Client: The target is the Pcc1-like subunit of the KEOPS complex from Halobacteria, and its site is a largely helical surface.

The target sequence is: MSRPHAATLVFEYADERAARLVAGSVEQEIDDIEGDRSRAVLSRSGETVELRVEADDLVALRAGVNTWLSLVEVAESVAEV

The starting antibody Fv is: VH: QVQLQESGPGLVKPSETLSLTCTVSGFSVSNRIWHWVRQAPGKGLEWLGVIFVEGQTNYNTPFTSRLTISVDTSKNQFSLKLSSVTAADTAVYYCARSKILGLEHWGQGTLVTVSS VL: EIVLTQSPDFQSVTPKEKVTITCRASQSVDNILHWYQQKPDQSPKLLIKHATTLESGIPSRFSGSGSGTDFTLTINSLEAEDAATYYCQQSKSLPWTFGQGTKLEIK

Here is the predicted structure of the unmutated complex.
């Protein structure tokens, strides 16, 4: 962990199955979306999904956060959660 | 390398059920989101539906009463059943994989003709 | 359901020309729009995802732009091998939908 800027996105769901569906969908995009200036680390605990976005600067952090928020929305829609 | 291959009968009679299987190699069906798409001869692409690894499905509105998509993890396959077919269901059927953005891998497609 | 309308339906083009294909969505899809190339008797091939991101292995002469409702696929210097039908597709809202296609032919 060497990047100076980070944000943690927290998503809570009705049950553990919903959290698992969303986390599994988003996790598969992590390697494809990580850029030179930002990355994401996913974790899930029970009904909660966390995405930690780390970046070299605040512009990259904002872009990363916006990207991952969009992707979580699509995953929620496809999974109907 | 991920490879998808559709299989099933190329000719189906009207009012019967069209049944296709997509065999996945190079990757587990448990790790992605799986789709069926079709293309009538000379026409554009039509998205039919999707299945998640946990069995959750979503179908395009015209097909909600006729379409079933399922997954068999032991055979690394997913399948499509479309009931009560008519000539309008004649098309090339593709299976495809996405993560959540775009259909990144496609099968070769299989033509299914609905005819008496 | 989100309708995607492409323009033009068909274009006859000369190699080395810059070619522009547009896709208009009936409501905003943010930037969750993708472009595919389909050559005769072949499966579609993903070119661009998320409006602007070039898929691995796709030549750099292809680019995408736009957001919201108006999107563009550009081929900056057309090659003969680019003769194909091009489709846009949105995955913002279910059901996922495709544009009607744009066929490019070489003059």
């Amino acid at each position: 962990m060497s990047r100076p800027h980070a944000a943690t996105l927290v998503f809570e769901y009705a049950d553990e199955r919903a959290a698992r569906l969303v986390a599994g969908s988003v996790e598969q995009e992590i390697d494809d979306i990580e850029g030179d200036r930002s990355r994401a680390v996913l974790s899930r605990s029970g009904e909660t999904v966390e995405l930690r976005v780390e970046a070299d600067d605040l512009v990259a952090l904002r872009a990363g956060v916006n990207t991952w928020l969009s992707l979580v929305e699509v995953a929620e829609s496809v999974a109907e959660v | 390398q991920v490879q998808l291959q559709e299989s099933g009968p190329g000719l189906v009679k009207p009012s019967e059920t069209l049944s296709l299987t997509c065999t996945v190699s190079g990757f587990s069906v448990s790790n992605r989101i799986w789709h069926w798409v079709r293309q009538a001869p000379g026409k554009g692409l039509e998205w039919l539906g999707v299945i998640f690894v946990e069995g959750q499905t979503n179908y395009n509105t015209p097909f909600t009463s006729r379409l079933t998509i399922s997954v068999d993890t032991s055979k690394n396959q997913f399948s499509l059943k479309l009931s009560s077919v008519t000539a309008a269901d004649t098309a090339v059927y593709y299976c495809a994989r996405s993560k959540i953005l775009g259909l990144e891998h496609w099968g070769q497609g299989t033509l299914v003709t609905v005819s008496s | 359901e989100i309708v995607l309308t492409q323009s033009p339906d068909f274009q006859s083009v000369t190699p080395k020309e810059k070619v522009t294909i547009t896709c208009r969505a009936s409501q905003s899809v943010d930037n969750i729009l993708h472009w595919y190339q389909q050559k005769p008797d072949q499966s579609p091939k993903l070119l661009i995802k998320h409006a602007t991101t070039l898929e691995s292995g796709i030549p750099s002469r292809f680019s995408g732009s736009g957001s919201g409702t108006d999107f563009t696929l550009t081929i900056n210097s057309l090659e003969a091998e680019d003769a194909a039908t091009y489709y846009c597709q949105q995955s913002k809202s279910l059901p996922w939908t495709f544009g009607q296609g744009t066929k490019l032919e070489i003059k």

Consultant: Every structure and binding verdict here comes from computation, not experiment. Numbering is sequential along each chain, and each step is compared with the best design so far, the template.

Client: What verdict would you give heavy-chain N31F with E54D?

Consultant: Unfavourable; predicted binding goes down. In the template, Asn31 in CDR-H1 makes a backbone hydrogen bond to target Gln28, while Glu54 in CDR-H2 forms a salt bridge with target Arg20. The variant has no reliable pose, so neither the bulky ring nor the shorter acid can be singled out.

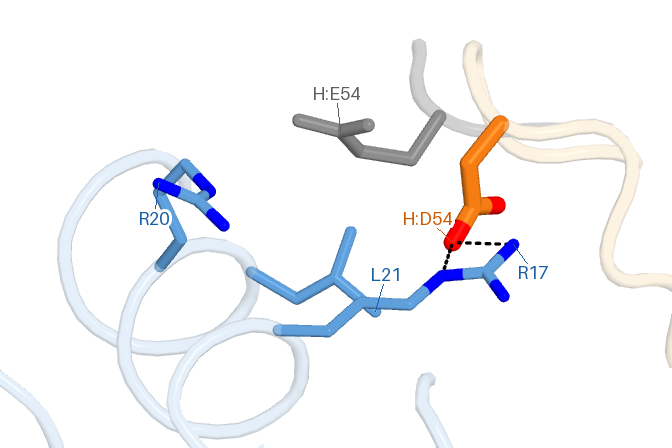
Heavy-chain E54D is shown with the old side chain gray, the new one orange, and target Arg17, Arg20 and Leu21 blue. In every panel, a dashed line is a polar contact in that particular model; the text counts only contacts that most of the models share.

Client: How does heavy-chain V50E with K99N stack up against the template?

Consultant: Far behind it in the predictions, with no dependable pose. Val50 in CDR-H2 grazes target Val78, and Lys99 in CDR-H3 pairs with target Asp32. Adding an acid and removing a base may suit this acidic site poorly.

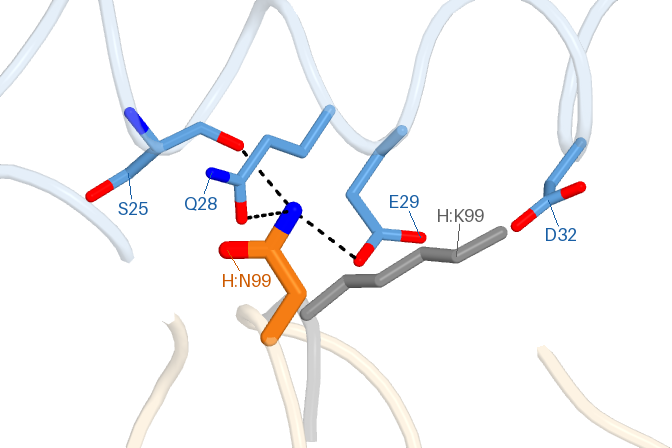
Heavy-chain K99N is shown with target Ser25, Gln28, Glu29 and Asp32.

Client: Does heavy-chain E104D make this a better binder?

Consultant: No, it is predicted to be no different, so the template stays. Glu104 in CDR-H3 sits near the like charge of target Asp32. The shorter aspartate avoids that encounter, without evident benefit.

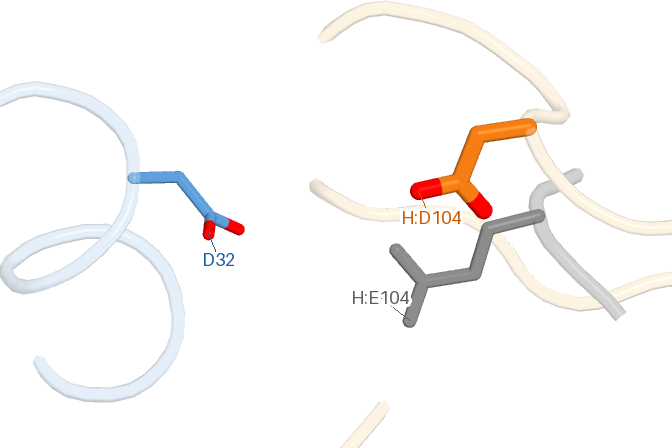
Heavy-chain E104D is shown with target Asp32.

Client: Is heavy-chain L101K expected to increase affinity?

Consultant: No; a large decrease is expected. Leu101 in CDR-H3 rests against target Leu71 and makes a backbone hydrogen bond to target Glu29. The lysine variant cannot be placed confidently, perhaps because a charge is costly on that nonpolar patch.

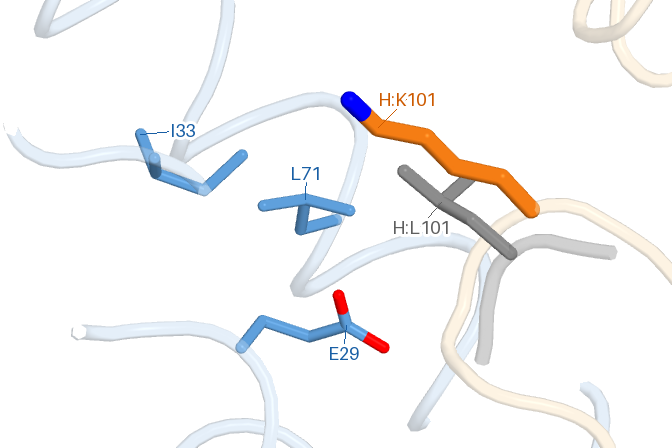
Heavy-chain L101K is shown with target Glu29, Ile33 and Leu71.

Client: Would the heavy-chain N31S variant be expected to bind less well than the template?

Consultant: No, comparable binding is predicted, and the template keeps asparagine. Serine only brushes target Gln28, losing the backbone hydrogen bond. New packing elsewhere, including heavy-chain Ile100 against target Val74, may compensate.

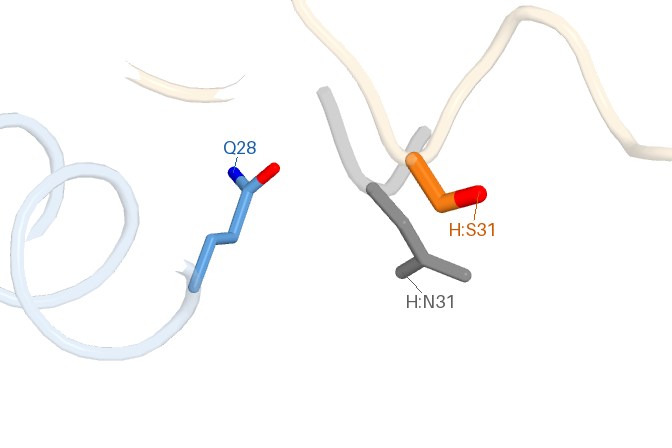
Heavy-chain N31S is shown with target Gln28.

Client: What is your verdict on heavy-chain K99Y?

Consultant: Neutral; predicted binding is flat, and lysine stays. Tyrosine still lies against target Gln28 and Glu29 but loses the salt bridge to target Asp32. That suggests the charge is dispensable when a large side chain preserves the packing.

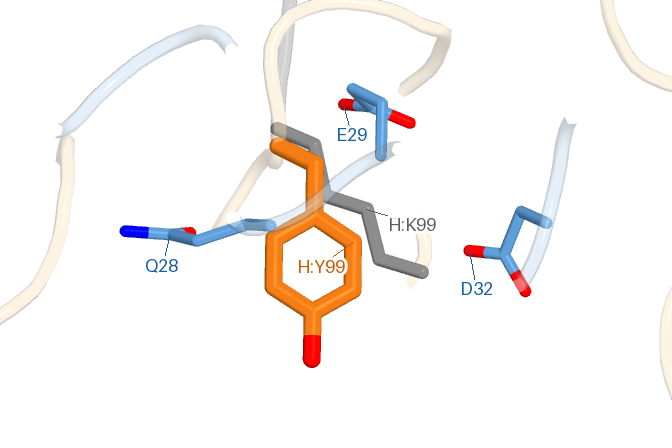
Heavy-chain K99Y is shown with target Gln28, Glu29 and Asp32.

Client: How does heavy-chain V53H with G102A compare with the template?

Consultant: Ahead of it on predicted binding, so both are carried forward. Neither position, in CDR-H2 and CDR-H3 respectively, steadily touches the target before or after. Elsewhere, heavy-chain Ile100 reaches target Val78, and light-chain Asp30 trades proximity to target Glu73 for a hydrogen bond to target Ser70. The effect may be indirect, and neither replacement earns the credit alone.

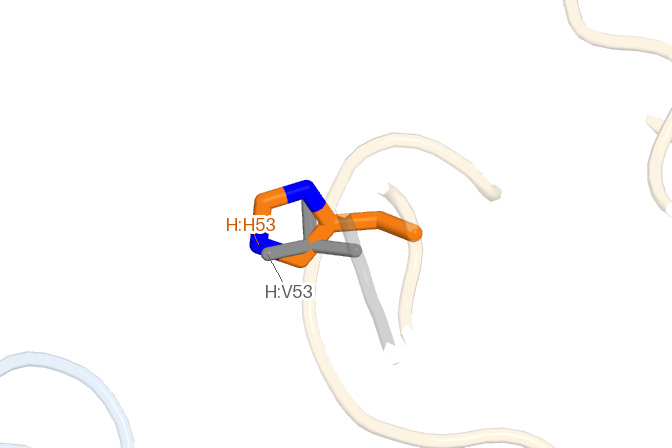
Heavy-chain V53H is shown with no target residue close enough to draw.

Client: Does heavy-chain F52T with Q56L make a better binder?

Consultant: No, modelled binding is about the same, and neither is kept. In CDR-H2, Phe52 covers target Leu21, Val78 and Ala79, whereas threonine reaches only Val78. Leucine at 56 gives up glutamine's hydrogen bond to target Glu80 but covers all three as the pose shifts, plausibly making up for the missing ring.

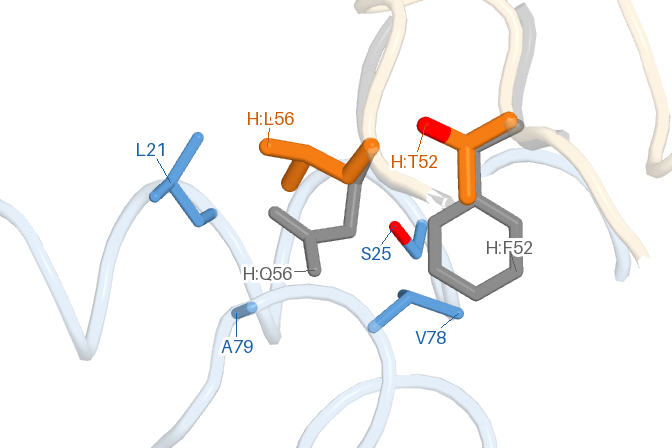
Heavy-chain Q56L and F52T are shown with target Leu21, Ser25, Val78 and Ala79, the old binder laid onto the new pose.

Client: Is heavy-chain R32Q expected to raise affinity?

Consultant: No; a decrease is expected. Arg32 in CDR-H1 lies against target Gln28 and hydrogen-bonds to it, while the shorter glutamine hardly reaches. Heavy-chain Arg97 picks up a bond to that residue, apparently without repaying the loss.

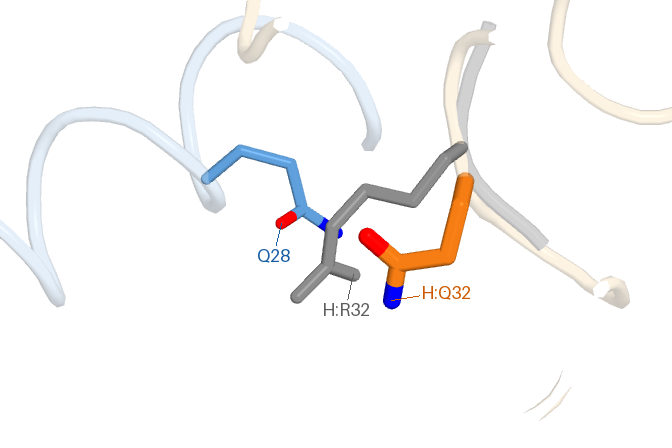
Heavy-chain R32Q is shown with target Gln28.

Client: Would the variant with heavy-chain H53V, Q56L and L101G be expected to bind less well?

Consultant: Yes, weaker binding is predicted. The pose shifts, Val53 skims target Gly24 and Ser25, and Leu56 again covers its nonpolar patch. Glycine at 101 loses leucine's contacts with target Glu29, Leu71 and Val74. That loss is a plausible cause, given the lysine result, but this step does not isolate it.

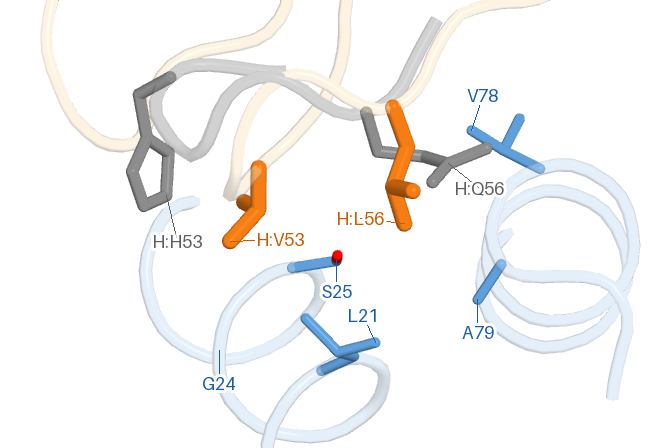
Heavy-chain Q56L and H53V are shown with target Leu21, Gly24, Ser25, Val78 and Ala79, the old binder laid onto the new pose.

Client: What verdict would you give heavy-chain L103F?

Consultant: Favourable; predicted binding goes up, and it joins the template. Neither side chain at this CDR-H3 position holds a target contact, so the larger ring may act by reseating the loops. The pose shifts: heavy-chain Phe52 leaves target Leu21 and Ala79 for Ser25, Val74 and Ala75, and heavy-chain Arg32 loses its bond to target Gln28.

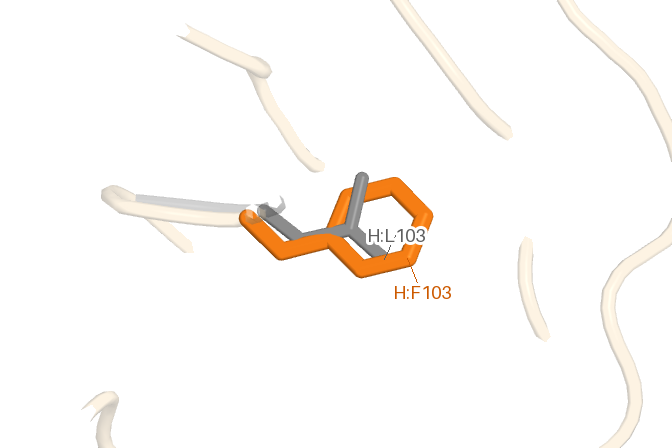
Heavy-chain L103F is shown with the old binder laid onto the new pose and no target residue close enough to draw.

Client: How does heavy-chain F52M stack up?

Consultant: Ahead in the predictions, so it is kept. Methionine retains target Ala75 and Val78 while releasing Ser25 and Val74. Heavy-chain Gln56 gains target Leu21, and heavy-chain Ile100 gains packing against target Glu29. A flexible nonpolar chain may let its neighbours settle better.

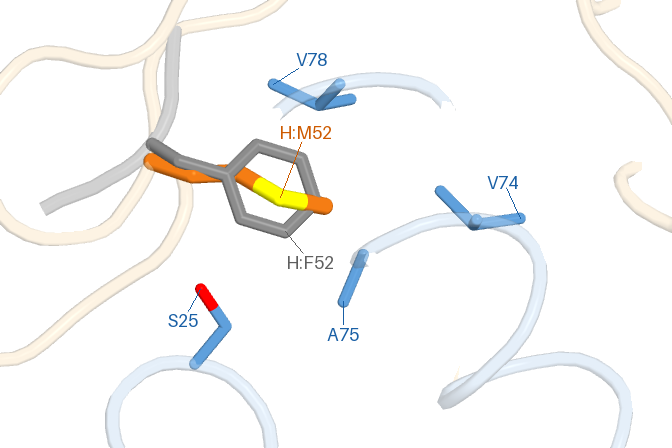
Heavy-chain F52M is shown with target Ser25, Val74, Ala75 and Val78.

Client: Does heavy-chain N31T with light-chain L94F improve the binder?

Consultant: No, it is predicted to be a worse one. Threonine, like asparagine in this template, only grazes target Gln28. In CDR-L3, phenylalanine adds target Val74 and Val78 to leucine's contact with Ser77. The contacts do not explain the decline.

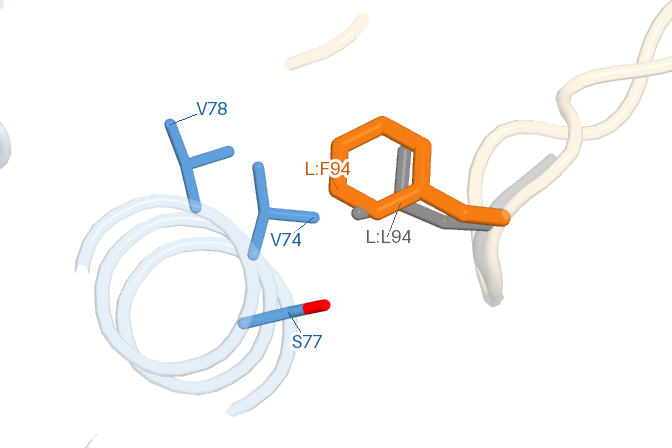
Light-chain L94F is shown with target Val74, Ser77 and Val78.

Client: Is light-chain I32F expected to increase affinity?

Consultant: No; a decrease is expected. Ile32 in CDR-L1 meets target Ser70, and the ring also reaches target Thr67. However, light-chain His50 loses that threonine and heavy-chain Ile100 loses target Trp68, suggesting that the bulk displaces useful packing.

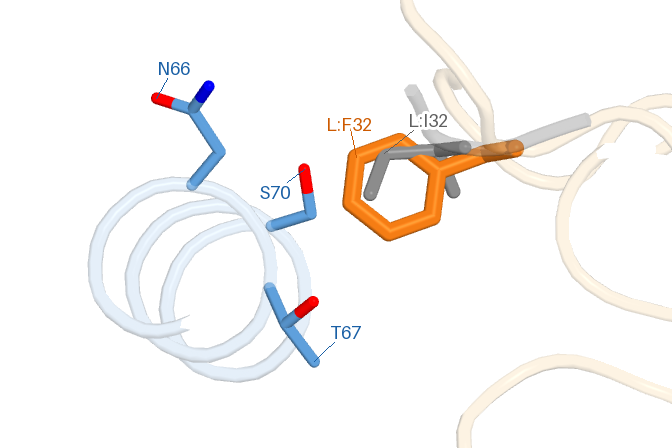
Light-chain I32F is shown with target Asn66, Thr67 and Ser70.

Client: Would the variant with heavy-chain R32G and E54A plus light-chain W96F be expected to bind less well?

Consultant: No; better binding is predicted, and all three are kept. Heavy-chain Arg32 now scarcely reaches the target, which may explain why it can go despite the earlier glutamine result. Alanine at 54 surrenders the salt bridge to target Arg20. In CDR-L3, Phe96 sits against target Val74, which tryptophan only brushes. Heavy-chain His53 also gains hydrogen bonds to the backbone of target Leu21 and Ser25. The individual contributions remain unresolved.

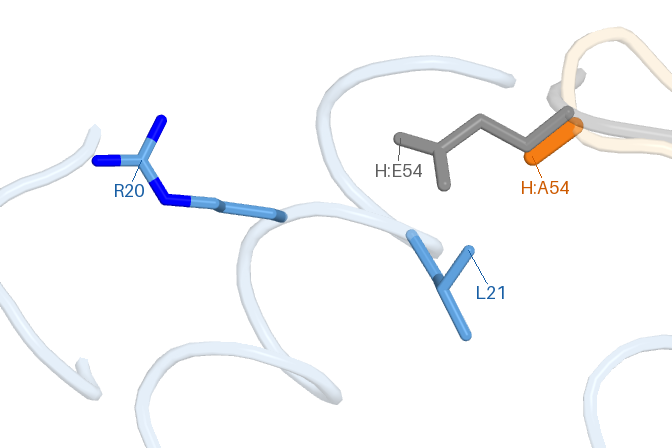
Heavy-chain E54A is shown with target Arg20 and Leu21.

Client: Which design is best overall?

Consultant: The one carrying heavy-chain R32G, F52M, V53H, E54A, G102A and L103F with light-chain W96F. Its predicted binding is far better than the start's, and its interface is modelled with confidence.

Its sequence is: VH: QVQLQESGPGLVKPSETLSLTCTVSGFSVSNGIWHWVRQAPGKGLEWLGVIMHAGQTNYNTPFTSRLTISVDTSKNQFSLKLSSVTAADTAVYYCARSKILAFEHWGQGTLVTVSS VL: EIVLTQSPDFQSVTPKEKVTITCRASQSVDNILHWYQQKPDQSPKLLIKHATTLESGIPSRFSGSGSGTDFTLTINSLEAEDAATYYCQQSKSLPFTFGQGTKLEIK

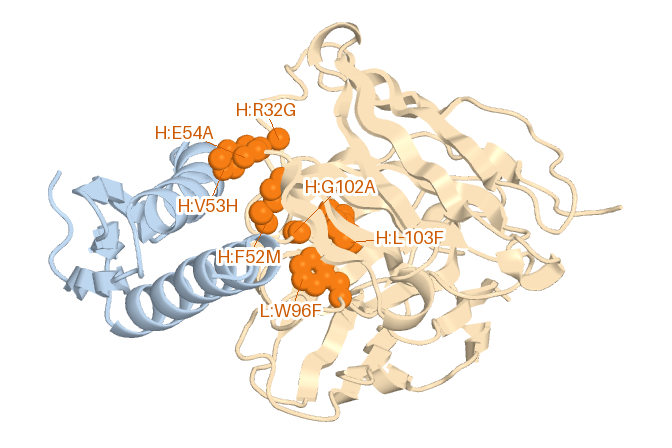
The whole final complex is shown with the target pale blue, the binder pale orange, and side chains that differ from the start as orange spheres.

Client: What does this target want from a binder?

Consultant: The predictions favour a nonpolar centre: heavy-chain Leu101 on target Leu71 and Val74, heavy-chain Ile100 on target Trp68, heavy-chain Val50 and Met52 on target Val78, and light-chain Phe96 on target Val74. Polar contacts surround it, with heavy-chain His53 bonding to the target backbone, heavy-chain Ile100 making a backbone bond to target Glu29, and light-chain Lys92 pairing with target Glu73. They also favour phenylalanine at heavy-chain 103, away from direct contact, while the salt bridges from heavy-chain 54 and 99 appear dispensable.

They disfavour lysine at heavy-chain 101 and phenylalanine at light-chain 32. Glycine at heavy-chain 101, an acid at heavy-chain 50, and rings at heavy-chain 31 or light-chain 94 are also suspect, though each appears only alongside other replacements.